Substitutions in a minibinder directed at SsrA-binding protein

The binder covered a largely basic surface of SsrA-binding protein from Chloroflexota, where a strand and a short helix near the amino terminus lay beside loops, and aromatic side chains sat among lysines and arginines. The structures, and whether each change raised or lowered binding, were computed predictions that no experiment checked.

Target sequence: MNKSKIIATNRKARFEYFLSDSYEAGIVLLGTEIKAIREGKVNITESYVSSHMNEIWLNNCHIGPYSAASINNHDSTRPKKLLLHKEQIAKLSSSSKMSGYTLIAVKMYLKSHRIKVQISVAKGKKLHDKRRSIKEKDQNREMRRRILRDV

Starting binder sequence: DQDELEKRLDELDKEFNRKFKGIDKLIKKSGGKEDLKELKKLRDKFKKMFEKRFKALEERIKKEFKKDQ

Here is the predicted structure of the unmutated complex.
């Protein structure tokens, strides 16, 4: 069993979505991006995954500059191609087109000395009311804590 | 220890999902507008609490990764 080391997690993926079918993807990176990721300079929380022309892309994944590569550094949010088998791409593309479903990056990790990304099919949790619902800031915070203490 | 932190993250995710589904069922069963209002307020407080816990674990995982590098 290959042991992995988590580089970054996406707390919004777990908080805002019910996650299902997960896939391990490779990722096409520039040399400066690889080095910056090894320095821990990566944030996937605001990223999103898109399917386009039978390719799966990780967008808005922030990779900070590599300290030793001043002029020749990468663009911090360059779109990054994900590496998956054709069958997996077809499944992900099909799932992403279903109403209420999207694709999301759950974590980035090292496995066998390579950088991998876990992609999941995600269905949104309805955590907020519509704009027309009553805007409520409630002075009864203490009573609420007592009622849902164990929730 | 990254393995322990990952386990704790998975456990937190399962707990959050179970409790979120429970609260959502209570909201769907609510018949009165005042009860619904209170349940939605409590749901918002619940999500904020768990978001803080997720963020704390995420930051510890990141620190452990940098420490091993």
């Amino acid at each position: 069993m290959n042991k992995s080391k988590i580089i970054a997690t996406n707390r919004k993926a777990r908080f805002e979505y019910f996650l299902s079918d997960s896939y391990e993807a490779g990722i096409v990176l520039l040399g400066t991006e690889i080095k910056a990721i090894r320095e821990g300079k990566v944030n996937i929380t605001e990223s999103y995954v898109s399917s386009h022309m039978n390719e799966i892309w990780l967008n808005n994944c922030h990779i900070g500059p590599y300290s030793a590569a001043s002029i020749n550094n990468h663009d911090s949010t360059r779109p990054k191609k994900l590496l998956l088998h054709k069958e997996q791409i077809a499944k992900l593309s099909s799932s992403s087109k279903m109403s209420g479903y999207t694709l999301i990056a759950v974590k980035m990790y090292l496995k066998s000395h390579r950088i991998k990304v876990q992609i999941s099919v995600a269905k949104g949790k309805k955590l907020h009311d519509k704009r027309r619902s009553i805007k409520e800031k409630d002075q009864n915070r203490e009573m609420r804590r007592r009622i849902l203490r164990d929730v | 220890d990254q393995d322990e932190l990952e386990k704790r993250l998975d456990e937190l995710d399962k707990e959050f999902n179970r409790k979120f589904k429970g609260i959502d069922k209570l909201i769907k069963k609510s018949g009165g507008k005042e009860d619904l209002k209170e349940l939605k307020k409590l749901r918002d407080k619940f999500k904020k609490m768990f978001e803080k816990r997720f963020k704390a674990l995420e930051e510890r995982i990141k620190k452990e990764f940098k420490k091993d590098q």

The 69-residue binder had two helices. In the first, Leu9 and Asp13 lay against target Arg14, while Phe16, Asn17 and Phe20 covered target Phe15, Phe18 and Lys125. In the second, Glu58 engaged target Thr9 and Arg11, and Phe65 rested near target Ile7 and Arg38. Each mutant was made from, and compared with, the best design so far, called the reference. Residues belong to the binder unless assigned to the target.

1. With serine in place of Gly32 and tyrosine in place of Phe50, predicted binding was on par with that of the starting design, which remained the reference. Loop position 32 made no lasting target contact in either form. Phe50, in the second helix, had only grazed target Val151, and tyrosine found no stable partner.

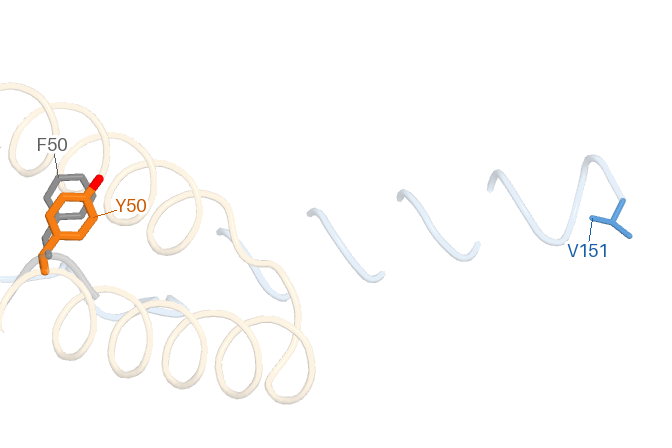
Tyrosine in place of Phe50 near target Val151, with the old side chain gray, the new one orange and the target blue. Dashes in these pictures mark polar contacts in a single prediction; the text counts only contacts that most of the models share.

2. In the model, tyrosine in place of Phe16, serine in place of Gly32 and leucine in place of Lys66 appeared to improve binding. Tyr16 kept the ring's contacts with target Phe15 and Lys125, Ser32 remained unengaged, and Leu66 only brushed target Gly40 and its neighbors, where lysine had packed. Elsewhere, Phe54 reached target Arg11 and Lys62 hydrogen-bonded to the backbone of target Gly40. No single substitution could be credited, and all three entered the reference.

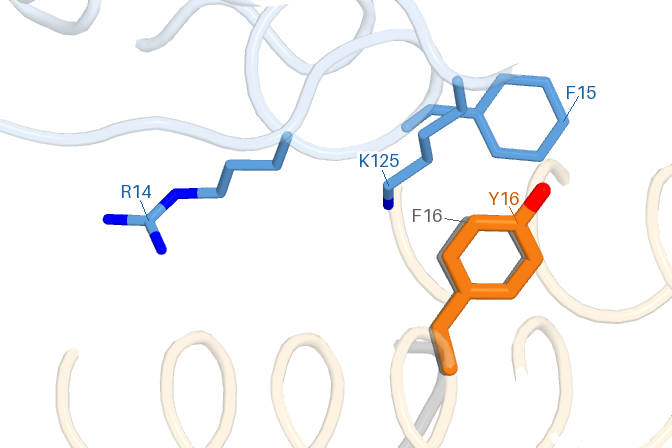
Tyrosine in place of Phe16, with target Arg14, Phe15 and Lys125.

3. For methionine in place of Glu51 and alanine in place of Ile61, the prediction was that binding went down. Both sat in the second helix. Met51 retained target Phe15 and added target Arg11, while Ala61 still touched target Ile6, presumably burying less of it. A salt bridge from Asp10 to target Arg14 also disappeared. Neither substitution was kept.

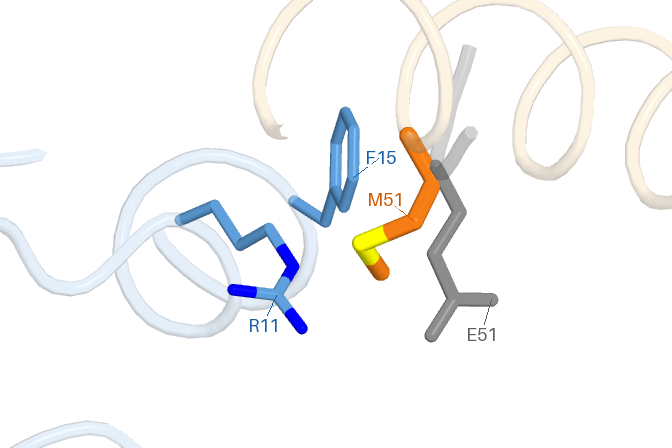
Methionine in place of Glu51, with target Arg11 and Phe15.

4. With valine in place of Asp13, leucine in place of Phe54 and alanine in place of Leu66, computed binding was far worse than that of the reference. The mutant could not be placed reliably on the target. Asp13 had formed a salt bridge with target Arg14, and Phe54 had spanned target Arg11, Arg14 and Phe15, so losing the charge, the ring or both was a plausible cause.

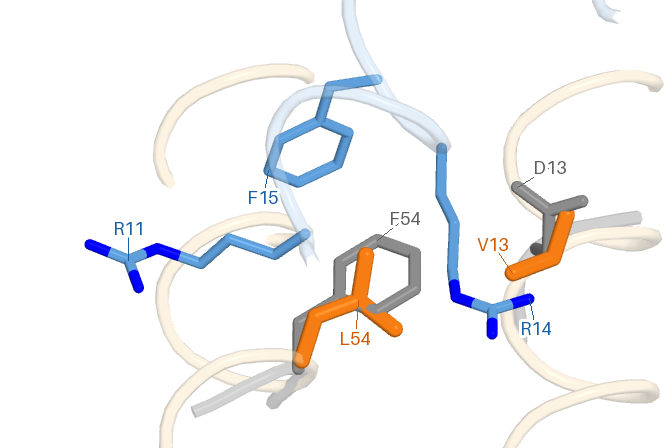
Leucine in place of Phe54 and valine in place of Asp13, with target Arg11, Arg14 and Phe15.

5. Phenylalanine in place of Leu9 and lysine in place of Asp24 appeared to leave the modelled binder worse at binding. Phe9 still met target Arg14, but the neighboring Asp10 lost its salt bridge to that arginine. Further along the first helix, Lys24 leaned on target Leu127 and gave up the aspartate's hydrogen bonds to target His128. Either loss could have mattered, and the reference stood.

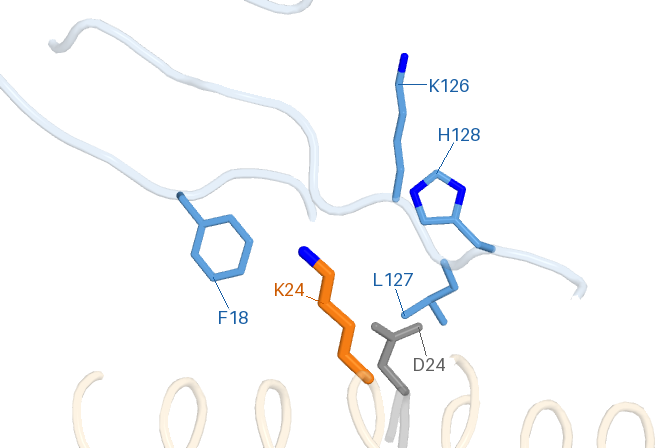
Lysine in place of Asp24, with target Leu127 and His128.

6. The call for glutamate in place of Lys29, valine in place of Phe46 and methionine in place of Glu51 was that predicted binding stayed flat. Position 29 released target Arg132 and Asn140, position 46 had no steady partner, and Met51 stayed on target Phe15. None was kept, but the tolerance of Met51 pointed to Ala61 as the likelier liability in mutant 3.

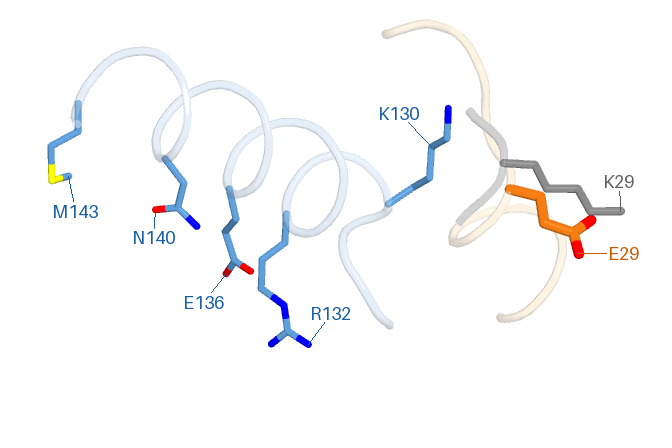
Glutamate in place of Lys29, with target Arg132 and Asn140.

7. With tyrosine in place of Leu26 and isoleucine in place of Leu42, expected binding about matched that of the reference, which was retained. Leu26 had touched target Asn140, Met143, Arg144 and Ile147, whereas tyrosine kept only the methionine. Position 42 moved from target Leu148 to target Ile147. The details of packing against the target's carboxy-terminal stretch thus seemed to matter little.

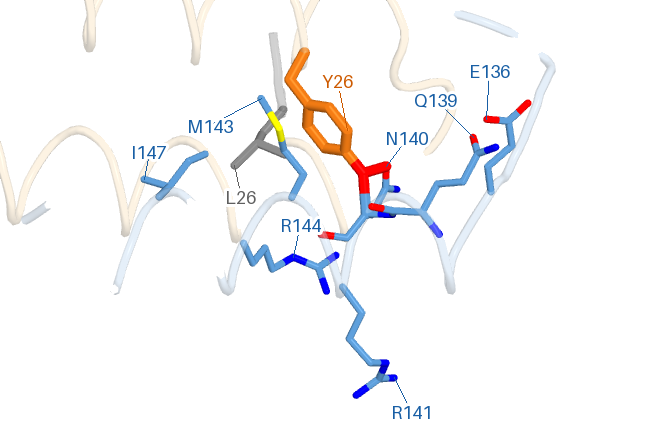
Tyrosine in place of Leu26, with target Asn140, Met143, Arg144 and Ile147.

8. In the model, serine in place of Asp24 and valine in place of Glu58 appeared to weaken binding greatly, and no dependable complex emerged. Glu58 had hydrogen-bonded to target Thr9 and the backbone of target Arg11 while pairing with that arginine's charge, none of which a valine side chain could do. The bonds from Asp24 to target His128 were also at stake, so the blame could not be divided.

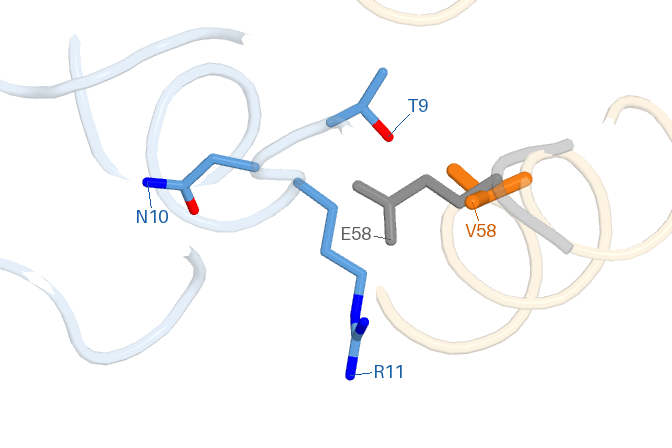
Valine in place of Glu58, overlaid on the earlier pose, with target Thr9, Asn10 and Arg11.

9. For glutamate in place of Asp13 and tyrosine in place of Phe20, predicted binding went up. The binder shifted on the target, with the longer Glu13 preserving the salt bridge to target Arg14. Tyr20 kept its ring against target Phe18 and Lys125 and added a hydrogen bond to the backbone of target Lys126. Its hydroxyl offered a reasonable explanation, although the two effects were not separated. Both substitutions were carried forward.

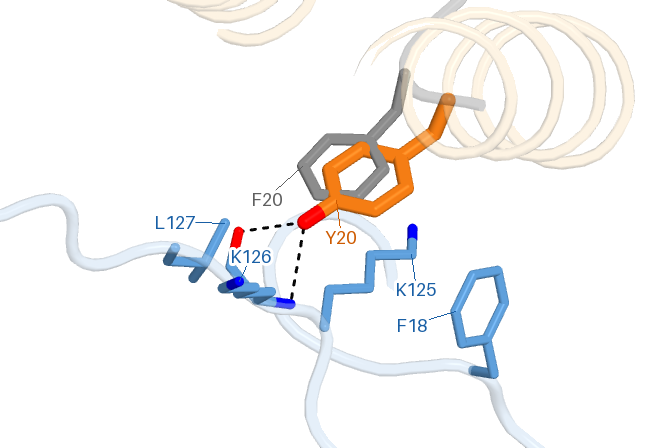
Tyrosine in place of Phe20, with target Phe18, Lys125 and Lys126.

10. With tyrosine in place of Leu9, tryptophan in place of Glu13 and phenylalanine in place of Tyr16, predicted binding fell far below that of the reference. The binder's position was left unresolved. Leu9 and Glu13 had both lain against target Arg14, so the new rings may have crowded it while depriving it of an acidic partner. Position 16 simply reverted to its starting residue.

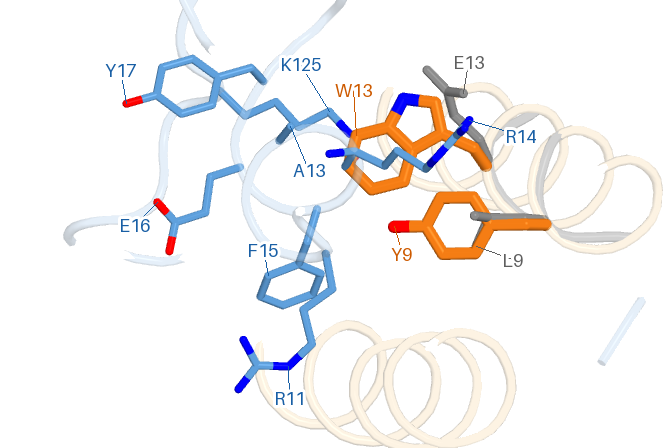
Tryptophan in place of Glu13 and tyrosine in place of Leu9, overlaid on the earlier pose, with target Arg14 and Phe15.

11. Leucine in place of Glu13, aspartate in place of Glu15 and arginine in place of Lys21 appeared to leave the modelled binder much worse at binding. Leu13 packed against target Arg14 and Phe15, but the salt bridges to that arginine from positions 13 and 10 were gone. Binder position 15 remained unengaged and Arg21 still met target Phe18. These observations suggested that packing at position 13 could not replace charge.

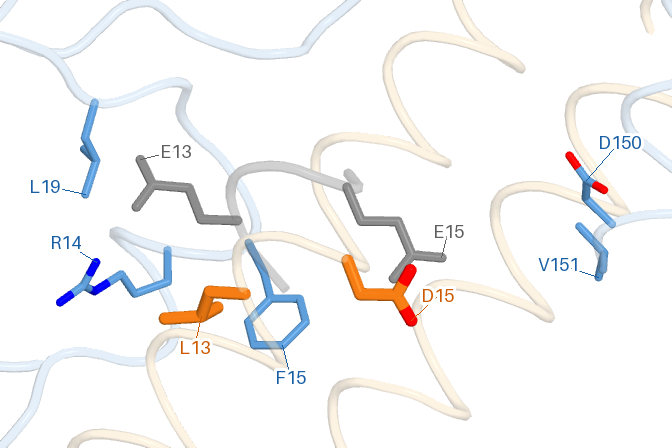
Leucine in place of Glu13 and aspartate in place of Glu15, with target Arg14, Phe15, Asp150 and Val151.

12. The call for methionine in place of Asn17 and tryptophan in place of Ile61 was that computed binding went sharply down, with no trustworthy arrangement of the chains. Asn17 had rested on target Phe18 and hydrogen-bonded to target Lys125, a bond for which methionine was poorly suited. Ile61 had fitted against Ile6 and Thr9 of the target strand, where tryptophan may have been too bulky.

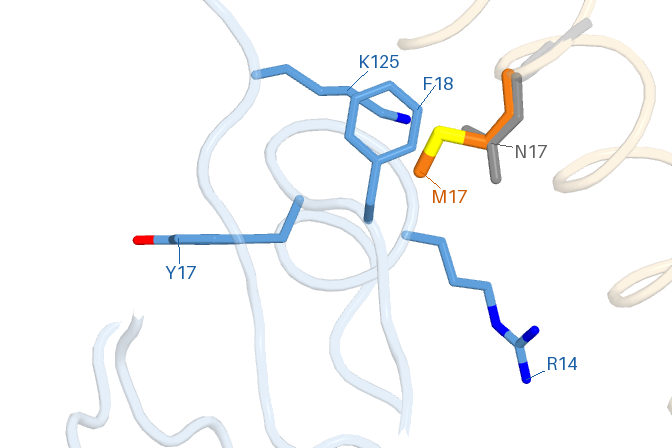
Methionine in place of Asn17, overlaid on the earlier pose, with target Phe18 and Lys125.

13. With tyrosine in place of Lys40 and phenylalanine in place of Glu58, expected binding was much poorer than that of the reference, and the complex was too uncertain to interpret. Tyrosine could not reproduce the salt bridge from Lys40 to target Asp129. As in mutant 8, a nonpolar residue at position 58 could not supply the hydrogen bonds to target Thr9 and Arg11, which suggested a shared cause.

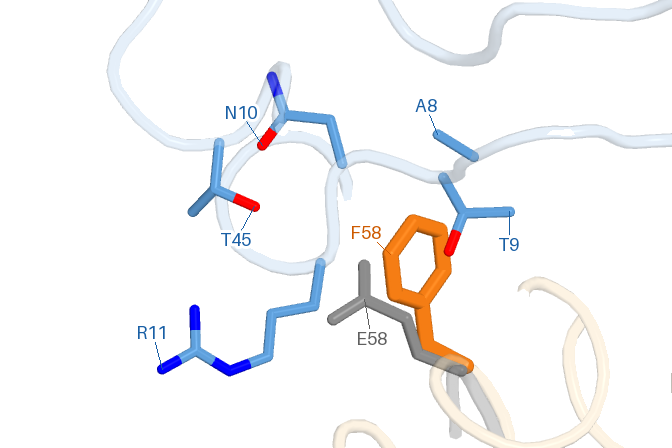
Phenylalanine in place of Glu58, overlaid on the earlier pose, with target Thr9, Asn10 and Arg11.

14. In the model, asparagine in place of Lys47 and aspartate in place of Glu58 appeared to strengthen binding. Asn47 stayed against target Phe15. Asp58 kept the hydrogen bond to target Thr9 and the packing against target Arg11, though not the bond to its backbone. The contacts did not explain the gain, although shedding a positive charge near a basic surface may have helped. This mutant became the reference.

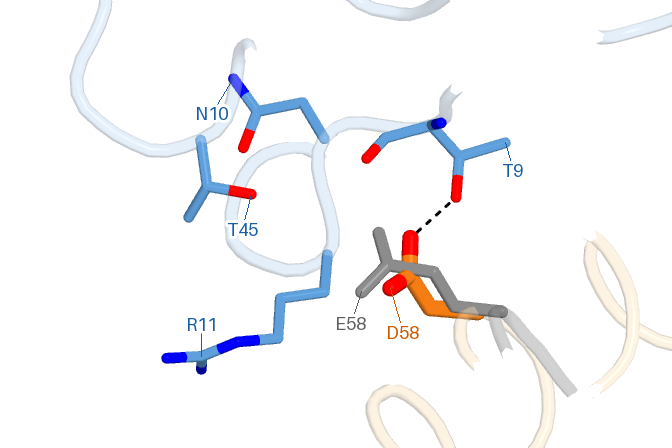
Aspartate in place of Glu58, with target Thr9, Asn10 and Arg11.

15. For methionine in place of both Lys62 and Phe65, predicted binding dropped steeply. Lys62 had only skimmed target Gly40 and Val42, whereas Phe65 had nestled among target Lys5, Ile7, Arg38 and Gly40. Met65 reached only target Ile6 and Ile7, Met62 held no contact, and the binder shifted. Loss of the broad aromatic ring seemed the likelier cause.

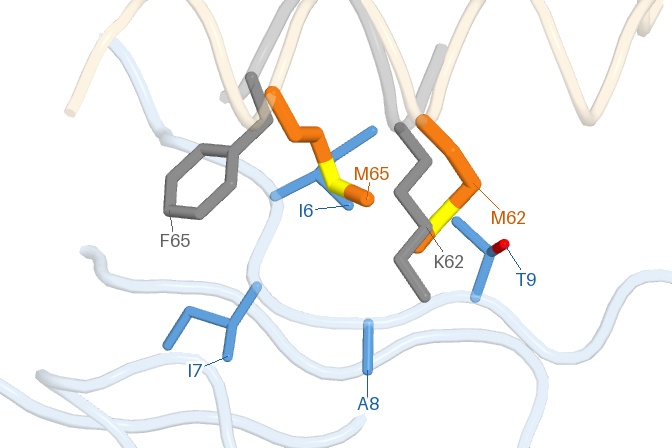
Methionine in place of Phe65 and Lys62, with target Ile6, Ile7, Ala8 and Thr9.

16. With glutamate in place of Tyr20 and histidine in place of Lys40, computed binding was far weaker than that of the reference. Glu20 formed a salt bridge with target Lys125 but gave up the ring's packing against target Phe18 and the backbone bond to target Lys126. Position 40 had only marginal contact with target Asp129 in either form. A complementary charge apparently could not stand in for the ring.

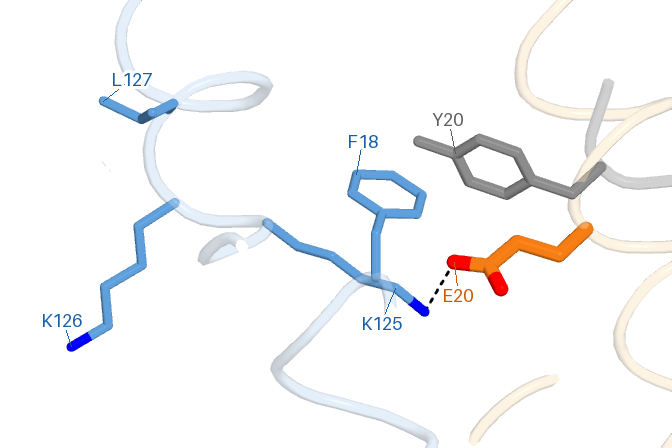
Glutamate in place of Tyr20, with target Phe18, Lys125 and Lys126.

17. Glutamate in place of Phe50 and serine in place of Asp68 appeared to leave modelled binding no better or worse. Glu50 just reached target Phe15, and Ser68 hydrogen-bonded to target Lys5, against which the aspartate had rested. Both positions seemed peripheral, and neither substitution was kept.

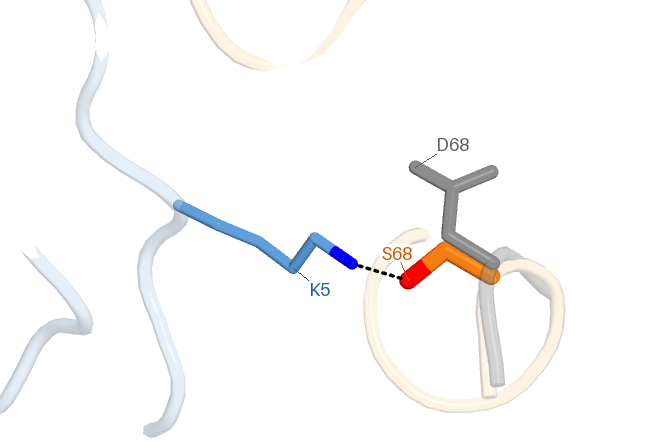
Serine in place of Asp68, with target Lys5.

18. The call for valine in place of Glu13, histidine in place of Lys21 and methionine in place of Phe65 was a large fall in predicted binding. No reliable binding mode was found. The mutant removed both an acid facing target Arg14 and the ring beside target Ile7, losses that had each accompanied earlier declines. The effect of His21, where lysine had touched target Phe18, could not be distinguished.

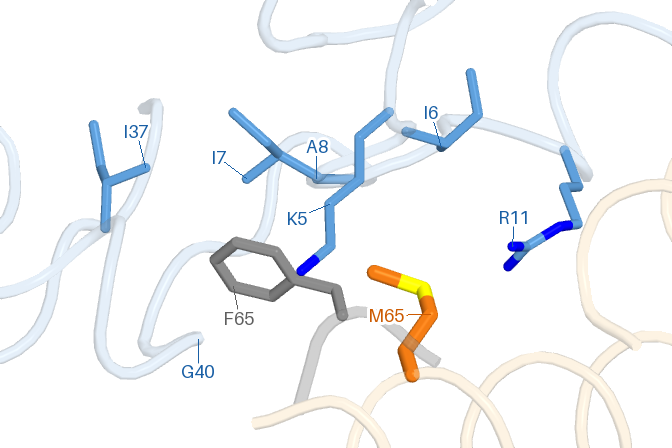
Methionine in place of Phe65, with target Lys5, Ile7 and Gly40.

19. With glutamine in place of Asn17 and isoleucine in place of Phe65, predicted binding was far worse than that of the reference, and the binder's placement was uncertain. Each substitution preserved polarity but altered shape. Glutamine may have been too long to keep the hydrogen bond to target Lys125, and isoleucine too compact to span target Lys5, Ile7, Arg38 and Gly40.

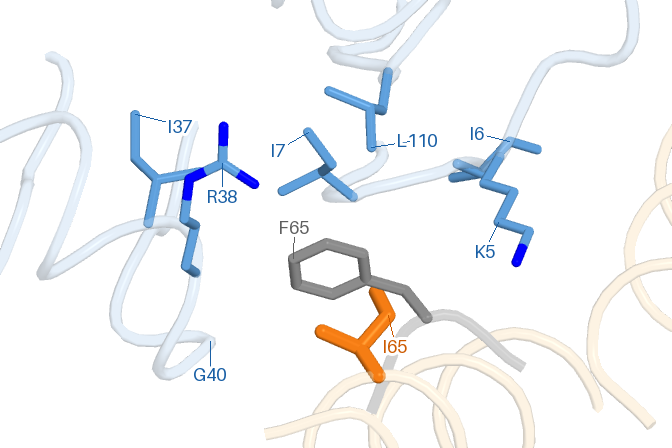
Isoleucine in place of Phe65, with target Lys5, Ile7, Arg38 and Gly40.

The best design overall was mutant 14, which was predicted to bind far better than the starting design. It carried Tyr16, Ser32 and Leu66 from mutant 2, Glu13 and Tyr20 from mutant 9, and its own Asn47 and Asp58.

Final binder sequence: DQDELEKRLDELEKEYNRKYKGIDKLIKKSGSKEDLKELKKLRDKFNKMFEKRFKALDERIKKEFLKDQ

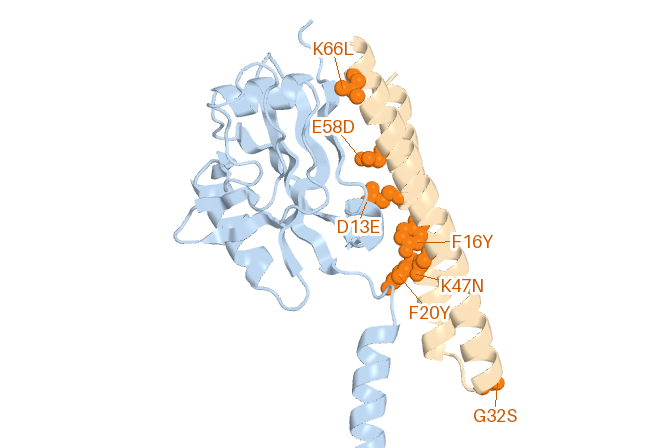
The final complex, with the target pale blue, the binder pale orange and side chains that differ from the start as orange spheres.

The predictions favored a binder that met this target with well-placed acids and aromatic rings, although every mutant combined substitutions and individual roles were therefore inferred. In the first helix, they favored an acid at position 13, supported by Asp10 and Leu9, against target Arg14. Tyrosines at positions 16 and 20 and asparagine at 17 suited the patch formed by target Phe15, Phe18 and Lys125, with Tyr20 also bonding to the target backbone. In the second helix, they favored Phe54 over target Arg14 and Phe15, an acid at 58 bonded to target Thr9, the medium-sized Ile61 on the target strand, and Phe65 between target Ile7 and Arg38.

The predictions disfavored mutants with nonpolar residues at 13 or 58, no ring at 20, 54 or 65, longer side chains at 17, aromatic bulk at 9, or a much smaller or larger residue at 61. Changes at positions 26, 29, 42, 46, 50 and 68 made little predicted difference.